# Fitting a minibinder to the acidic loops of a phosphatase domain

How does a helical binder hold a surface that mixes negative charge with greasy side chains? The site here, on a tyrosine specific protein phosphatases domain-containing protein, is made mostly of loops. Acidic D50, E52, D53, D56 and D120 call for polar partners, while I51, V55, Y59 and I91 offer nonpolar surface to cover.

Target sequence: MKPVNTVTYIPLHVAESFYSPRNMICLLEKGRVPLYSARHLNYLRINVDDIEDYVDSSYDLFDHRHAQRIISFCEALGKDQHLFVHCEAGISRSAAVAKFLCDKMGFIHVPYNPSLFNFDGYNGHIYGVLCNAKAGKLYYDDRADGIFMGKVNQNFADIK

Starting minibinder: SEREEWLAEQQAKQQRAVKLAHANPEAEALVKQMLKEYNATTDLMERHRITKKYRGKAKSDEARKILVRVKLLLFLPEISRKIRRALQ

Predicted starting complex, target first:
């Protein structure tokens, strides 16, 4: 019997309001530090800006290494776990991760509220990199410092 | 007042956004048009869509990157810890 894990994506201020430990993935730009109300022991921090293409060296584009950390973290959660994924606004970065977990890793979406939980506005680049990493389609050259070698994937966003 | 401080923060962010775009005429025109739509709504999802729409209108790579920087600036955490704490 496979574990049935659930996922909810939320904005930062909701994640900060939990008074008991949760399973949590945080997607925020480098240097942005949450003020959580509990110590989240199953916790993954990803430093990433809400961008879909390379801008310049000041911004962190989601890459294959970020994707593998998320996939490995979620594979290690265990049975019947509820996962929270958050970014700043709960619209783009976290929605992409939650959508990927539902589409490709068998998670069940538990919406936080109806206006935010249809994945509308999800970051298509994050979703595409996650899908490629799950499928094993990306070659990642460490010497190329995380350069994404495949197309950014409207095609993956449209698979459903 | 808290409302007056919040409005001043919003105005300052938008002035900085126009300043960021000033050196690139395409970007400056797009940012000014975008802010008209942006200010016509308070819905966060709609604001996100508006910034994505105008980023997609940029023809040059330089202008596109400026629009990304503007979007990141506008969505900096503007609800202060004081306001969030007062709402809790």
């Amino acid at each position: 019997m496979k574990p049935v894990n659930t996922v909810t994506y939320i904005p930062l201020h909701v994640a900060e309001s939990f008074y008991s430990p949760r399973n949590m993935i945080c997607l925020l730009e480098k240097g942005r530090v949450p003020l959580y109300s509990a110590r989240h022991l199953n916790y993954l921090r990803i430093n990433v800006d809400d961008i879909e293409d390379y801008v310049d060296s000041s911004y962190d584009l989601f890459d294959h290494r970020h994707a593998q950390r998320i996939i490995s973290f979620c594979e290690a959660l265990g049975k019947d776990q509820h996962l929270f994924v958050h970014c700043e606004a709960g619209i783009s970065r976290s929605a992409a991760v939650a959508k990927f977990l539902c589409d490709k890793m068998g998670f069940i979406h538990v919406p936080y509220n109806p206006s935010l939980f249809n994945f509308d506005g999800y970051n298509g680049h994050i979703y595409g990199v996650l899908c490629n990493a799950k499928a094993g389609k990306l070659y990642y050259d460490d010497r190329a410092d995380g350069i994404f070698m495949g197309k950014v994937n409207q095609n993956f966003a449209d698979i459903k | 007042s808290e409302r007056e401080e919040w409005l001043a923060e919003q105005q300052a962010k938008q002035q900085r956004a126009v300043k960021l775009a000033h050196a690139n005429p395409e970007a400056e025109a797009l940012v000014k048009q975008m802010l008209k739509e942006y200010n016509a709504t308070t819905d966060l999802m709609e604001r996100h869509r508006i910034t994505k729409k105008y980023r997609g209108k940029a023809k040059s790579d330089e202008a596109r990157k400026i629009l990304v920087r503007v979007k990141l600036l506008l969505f900096l955490p503007e609800i202060s810890r004081k306001i969030r704490r007062a709402l809790q």

Every structure and outcome here comes from computational prediction, not experiment. Each round makes several replacements in the incumbent, the best design so far. Replacements always refer to binder residues.

## 1. What do L44F, R55Y and K71H do?

The set is computed to be unfavorable, and the variant has no reliable pose. In the incumbent, R55 on helix 3 and K71 on helix 4 form salt bridges with target E52 and D50, while L44 grazes target I91. Tyrosine and mostly neutral histidine are probably poor substitutes for those positive charges.

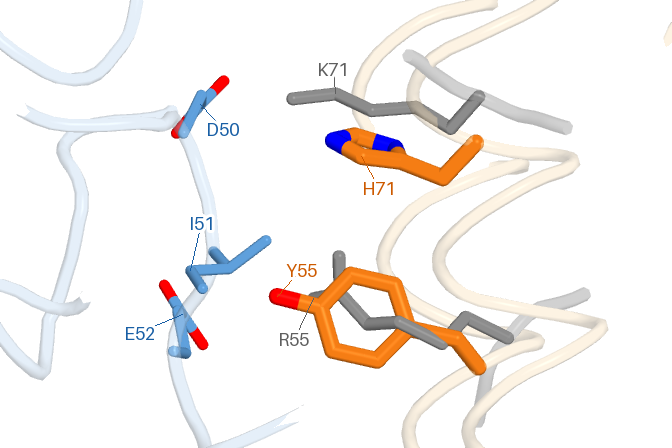
R55Y and K71H near target D50, I51 and E52, with old side chains gray, new ones orange and target residues blue. In every panel, a dashed line is a polar contact in that particular model; the text counts only contacts that most of the models share.

## 2. How do H48P, K71Q and L72F fare?

The prediction is unfavorable, with placement uncertain. Binder H48 lies against target I91 and hydrogen-bonds to the G121 backbone; proline cannot donate that bond and may distort helix 3. Glutamine removes the charge facing target D50, and phenylalanine adds bulk where L72 meets target I51 and Y59.

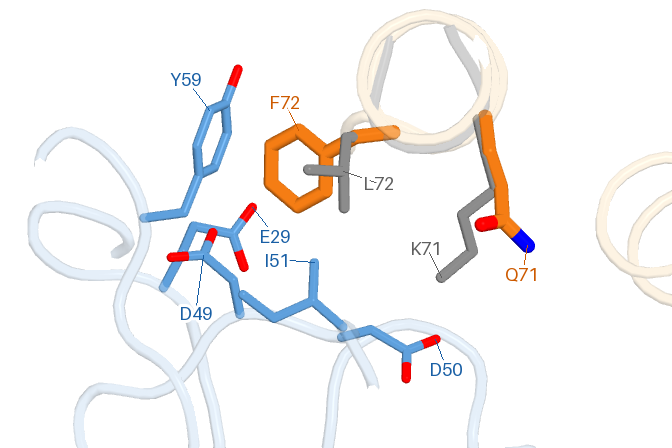
L72F and K71Q, overlaid on the incumbent's pose, near target D50, I51 and Y59.

## 3. What about R69K with L72F?

This pair is also computed to be unfavorable and yields no trustworthy pose. On helix 4, R69 pairs with target D56 and rests on Y59. Lysine keeps the charge but has shorter reach, and the ring at 72 may crowd its neighbors. Either could be responsible.

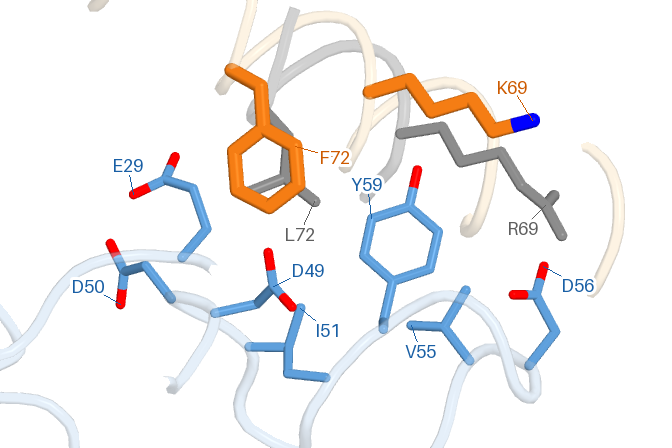
L72F and R69K near target I51, D56 and Y59.

## 4. Where do M45K, K71R and R84N lead?

They lead to an unfavorable prediction and an unsettled complex. M45 on helix 3 covers target I91 and D120, so lysine may bring charge too close to nonpolar surface. Arginine reshapes the partner of target D50, and asparagine shortens the helix 5 residue touching target H13.

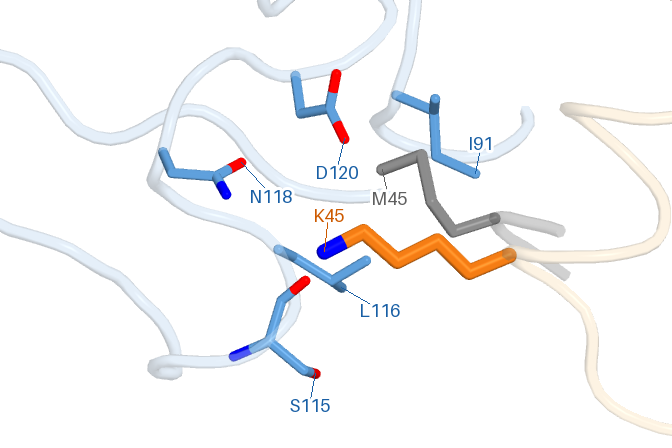
M45K, overlaid on the incumbent's pose, near target I91 and D120.

## 5. What follows from L44F, P77A and R85L?

The computed effect is unfavorable, and no dependable pose emerges. Binder P77 sits in a loop against target R32 and E88, and alanine could loosen that turn. L44 and R85 only brush target I91 and L35, so their contacts explain little.

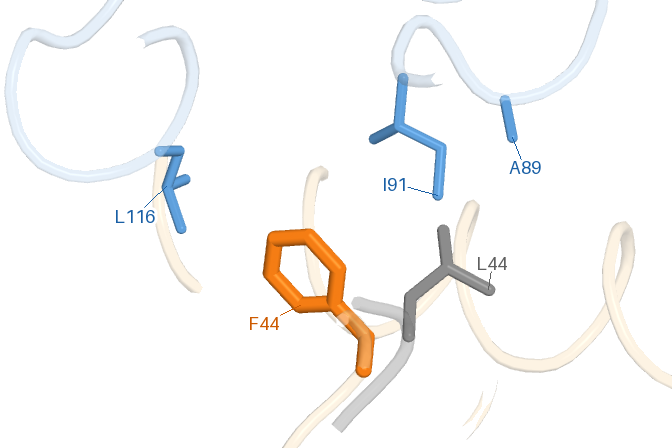
L44F near target A89, I91 and L116.

## 6. How does the binder respond to H48F and P77K?

Unfavorably, by computation, and its position becomes uncertain. Phenylalanine keeps a ring at 48 but cannot hydrogen-bond to the target G121 backbone. Lysine at 77 may be repelled by target R32, although E88 offers an opposite charge.

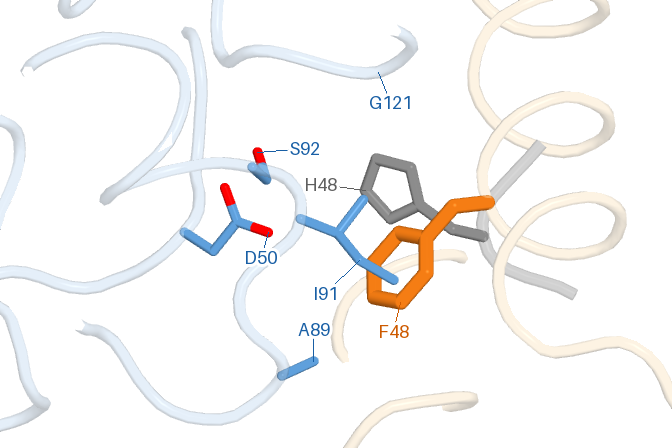
H48F near target I91, S92 and G121.

## 7. What comes of M45N, V68W and R84K?

Together they are computed to be unfavorable, leaving the binding mode unresolved. Asparagine offers less nonpolar surface to target I91. V68 on helix 4 nestles against target I51 and V55, where tryptophan may not fit. R84K is a milder change beside target H13.

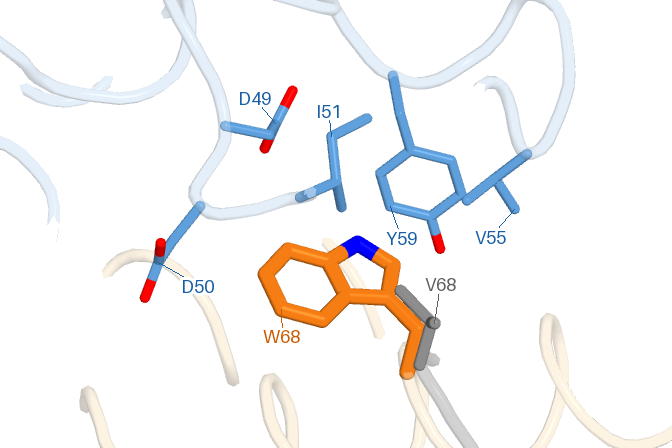
V68W, overlaid on the incumbent's pose, near target I51, V55 and Y59.

## 8. What happens with K52R, R64N and K71L?

The modelled outcome is unfavorable, without a credible pose, so the starting design remains the incumbent. The original side chains form salt bridges with target E52, D53 and D50, respectively. Only position 52 keeps its charge, plausibly leaving the acidic loop short of partners.

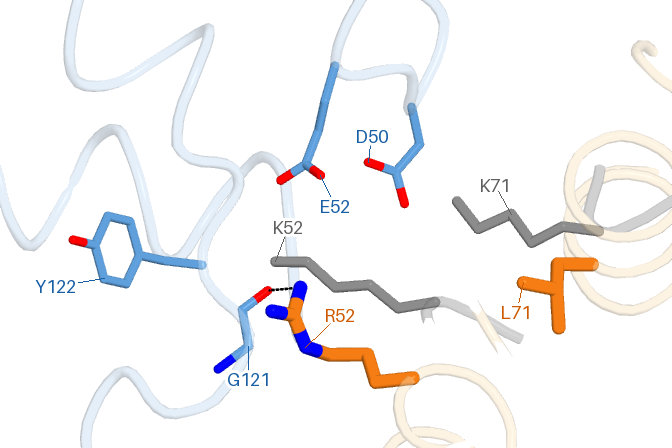
K52R and K71L near target D50 and E52.

## 9. What do Q15K, Y38W and R49K bring?

This set is computed to be strongly favorable and becomes the incumbent. Binder K49 keeps the salt bridge to target D120, while binder K52 loses its bridge to target E52. Positions 15 and 38, on helices 1 and 2, make no lasting target contact before or after. The contacts do not explain the gain.

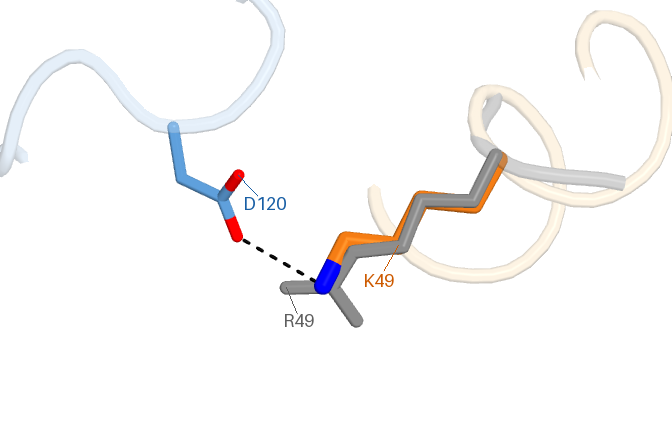
R49K beside target D120.

## 10. How do R69Q and L72T play out?

The prediction is strongly favorable, and both replacements carry forward. Binder Q69 still lies against target V55 and Y59 but gives up the D56 salt bridge. The smaller T72 only skims target D50, I51 and Y59.

The pose also shifts. On helix 1, E2 now meets target V33 and W6 meets G31, although R3 approaches the like-charged target R32. Binder V68 leaves target V55, and P77 eases off target E88. The new seating may matter more than either side chain's own contacts.

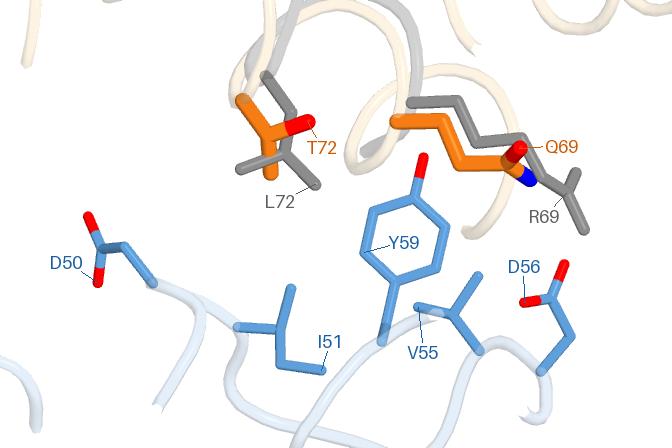
R69Q and L72T near target I51, V55, D56 and Y59.

## 11. What is the effect of E9V, Q14L and T72L?

It is computed to be favorable, giving a new incumbent. Restored L72 fills in against target D50, I51 and Y59, which threonine hardly reached. Binder W6 and Q69 gain hydrogen bonds to target E29 and Y59, while K13 loses packing against target S58. Positions 9 and 14 on helix 1 have no persistent target contact either way. Better filling at 72 is a plausible cause, though it is not isolated.

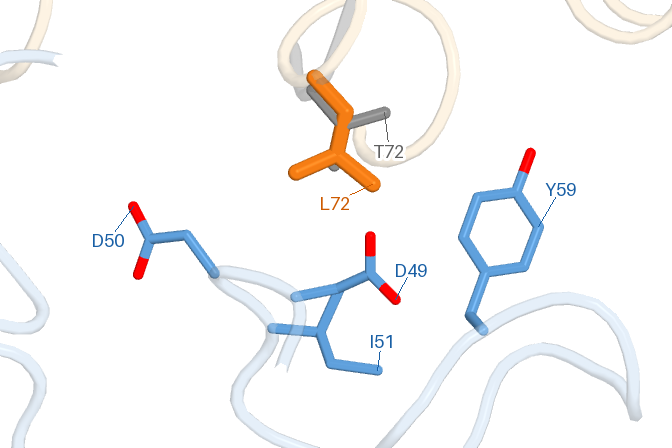
T72L near target D50, I51 and Y59.

## 12. How do R16W, K65Y and P77K compare?

They are computed to be strongly unfavorable, with no reliable placement. K65 on helix 4 lies along target V55, where a rigid ring may fit less well. Binder R16 lightly touches target D56, and P77 skims target R32 and E88. Each replacement tried for that proline belongs to a losing set, though never alone.

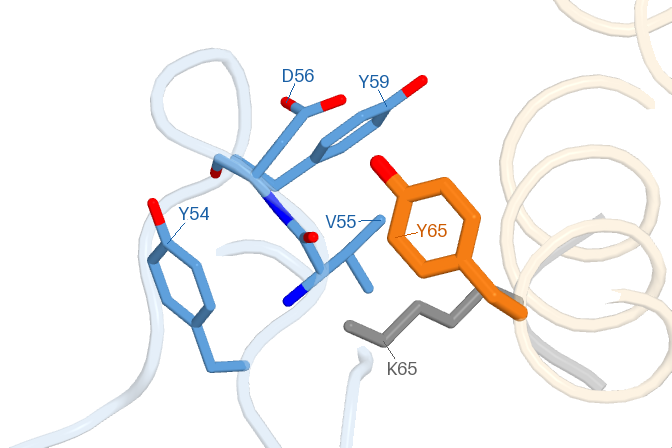
K65Y, overlaid on the incumbent's pose, near target Y54, V55 and Y59.

## 13. What results from K13Y, K52I and F75L?

A strongly unfavorable prediction results, and the pose is in doubt. K13 on helix 1 hydrogen-bonds to the target S58 backbone and leans on Y59, an arrangement tyrosine may be unable to copy. Binder K52 has no stable target contact, and F75 only grazes target E88 and A89.

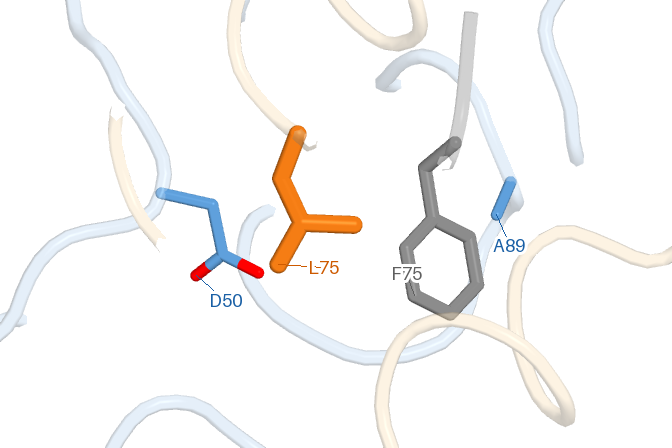
F75L, overlaid on the incumbent's pose, near target D50 and A89.

## 14. What do Q10Y, H48V and K65A change?

The combination is computed to be strongly unfavorable. Binder V48 still meets target I91 and G121 but loses the backbone hydrogen bond, and A65 hardly reaches target V55. Y10 presses on target E29, which glutamine only brushed, and hydrogen-bonds to target D49, while binder W6 loses its hold on E29.

Binder K13, L44 and K52 also gain contacts, with target S58, I91 and G121, but these apparently do not compensate. Every replacement tried at 48 removes histidine's hydrogen-bond donor and belongs to a losing set, suggesting that the bond matters.

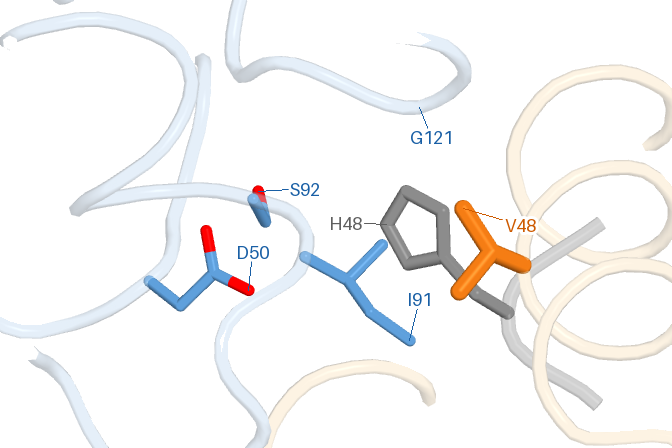
H48V near target I91, S92 and G121.

## 15. What about L44A and K49R?

The pair is computed to be roughly neutral, and the incumbent stays. Binder A44 grazes target I91 as leucine did, and R49 bridges to target D120 as lysine did. Either positive side chain seems to serve, which argues against crediting R49K alone for round 9.

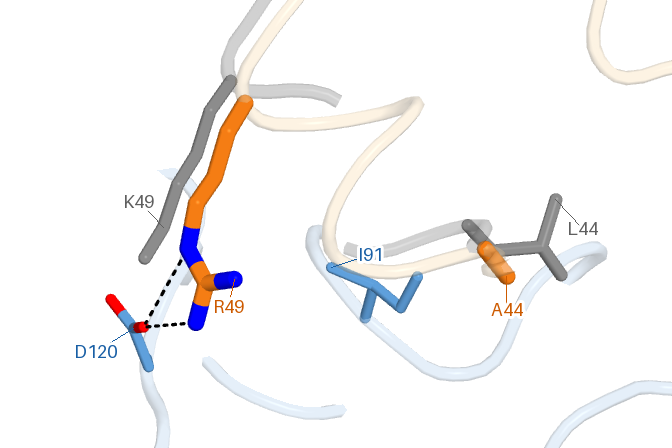
K49R and L44A near target I91 and D120.

## 16. How do L44F and R64N turn out?

They are computed to be strongly unfavorable. Binder F44 packs more fully, against target A89 and I91, but N64 loses the salt bridge to target D53. Binder Q69 loses its hydrogen bond to target Y59, while K52 gains a bridge to target E52 and a bond to the Y122 backbone. The missing charge at 64 is a reasonable suspect, but phenylalanine at 44 also appears only in losing sets.

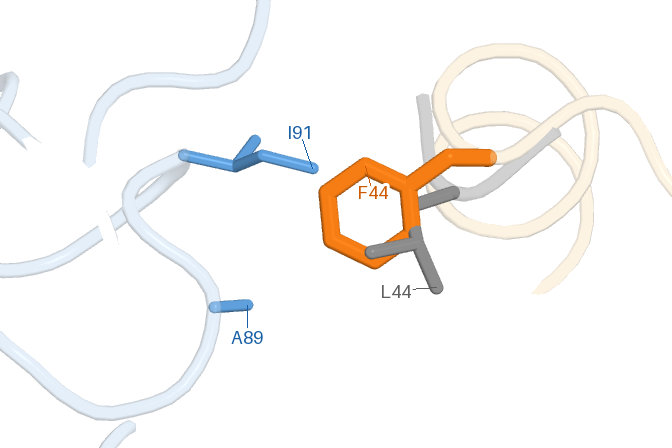
L44F near target A89 and I91.

## What does this target want from a binder?

The best design comes from round 11 and is predicted to be far better than the start, with a confidently modelled interface. It carries E9V, Q14L, Q15K, Y38W, R49K and R69Q.

Final sequence: SEREEWLAVQQAKLKRAVKLAHANPEAEALVKQMLKEWNATTDLMERHKITKKYRGKAKSDEARKILVQVKLLLFLPEISRKIRRALQ

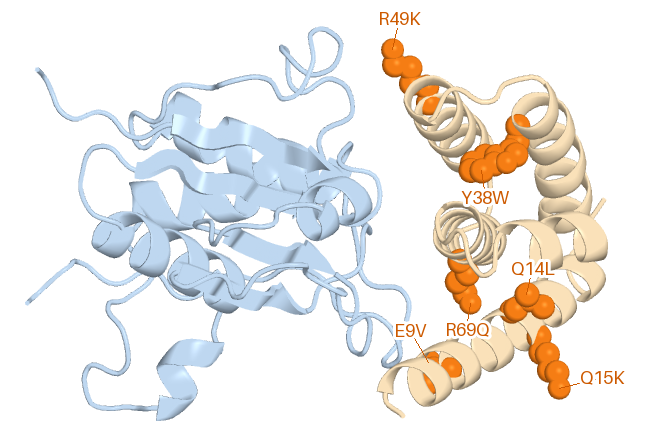
The final complex, with the target pale blue, the binder pale orange and side chains changed from the start as orange spheres.

Because replacements came in groups, the lessons for single positions are inferences. The predictions favor positive side chains facing the target's acids: binder K71 at D50, R55 at E52, R64 at D53, and lysine or arginine at 49 for D120. Target D56 can apparently go without a salt bridge.

For nonpolar surface, they favor binder M45 over target I91, L72 against I51 and Y59, and K65 and Q69 along V55. Hydrogen bonds run from binder H48, K13, Q69 and W6 to target G121, S58, Y59 and E29, respectively. At the edge, binder L76 rests on target E88, and E78 pairs with target R32.

The predictions discourage neutralizing the partners of target D50 and D53, replacing binder H48 or P77, putting polar residues at 45, and adding aromatic bulk at 44, 65, 68 or 72. Extra contacts appear to be a poor trade when they come with the loss of established salt bridges or hydrogen bonds.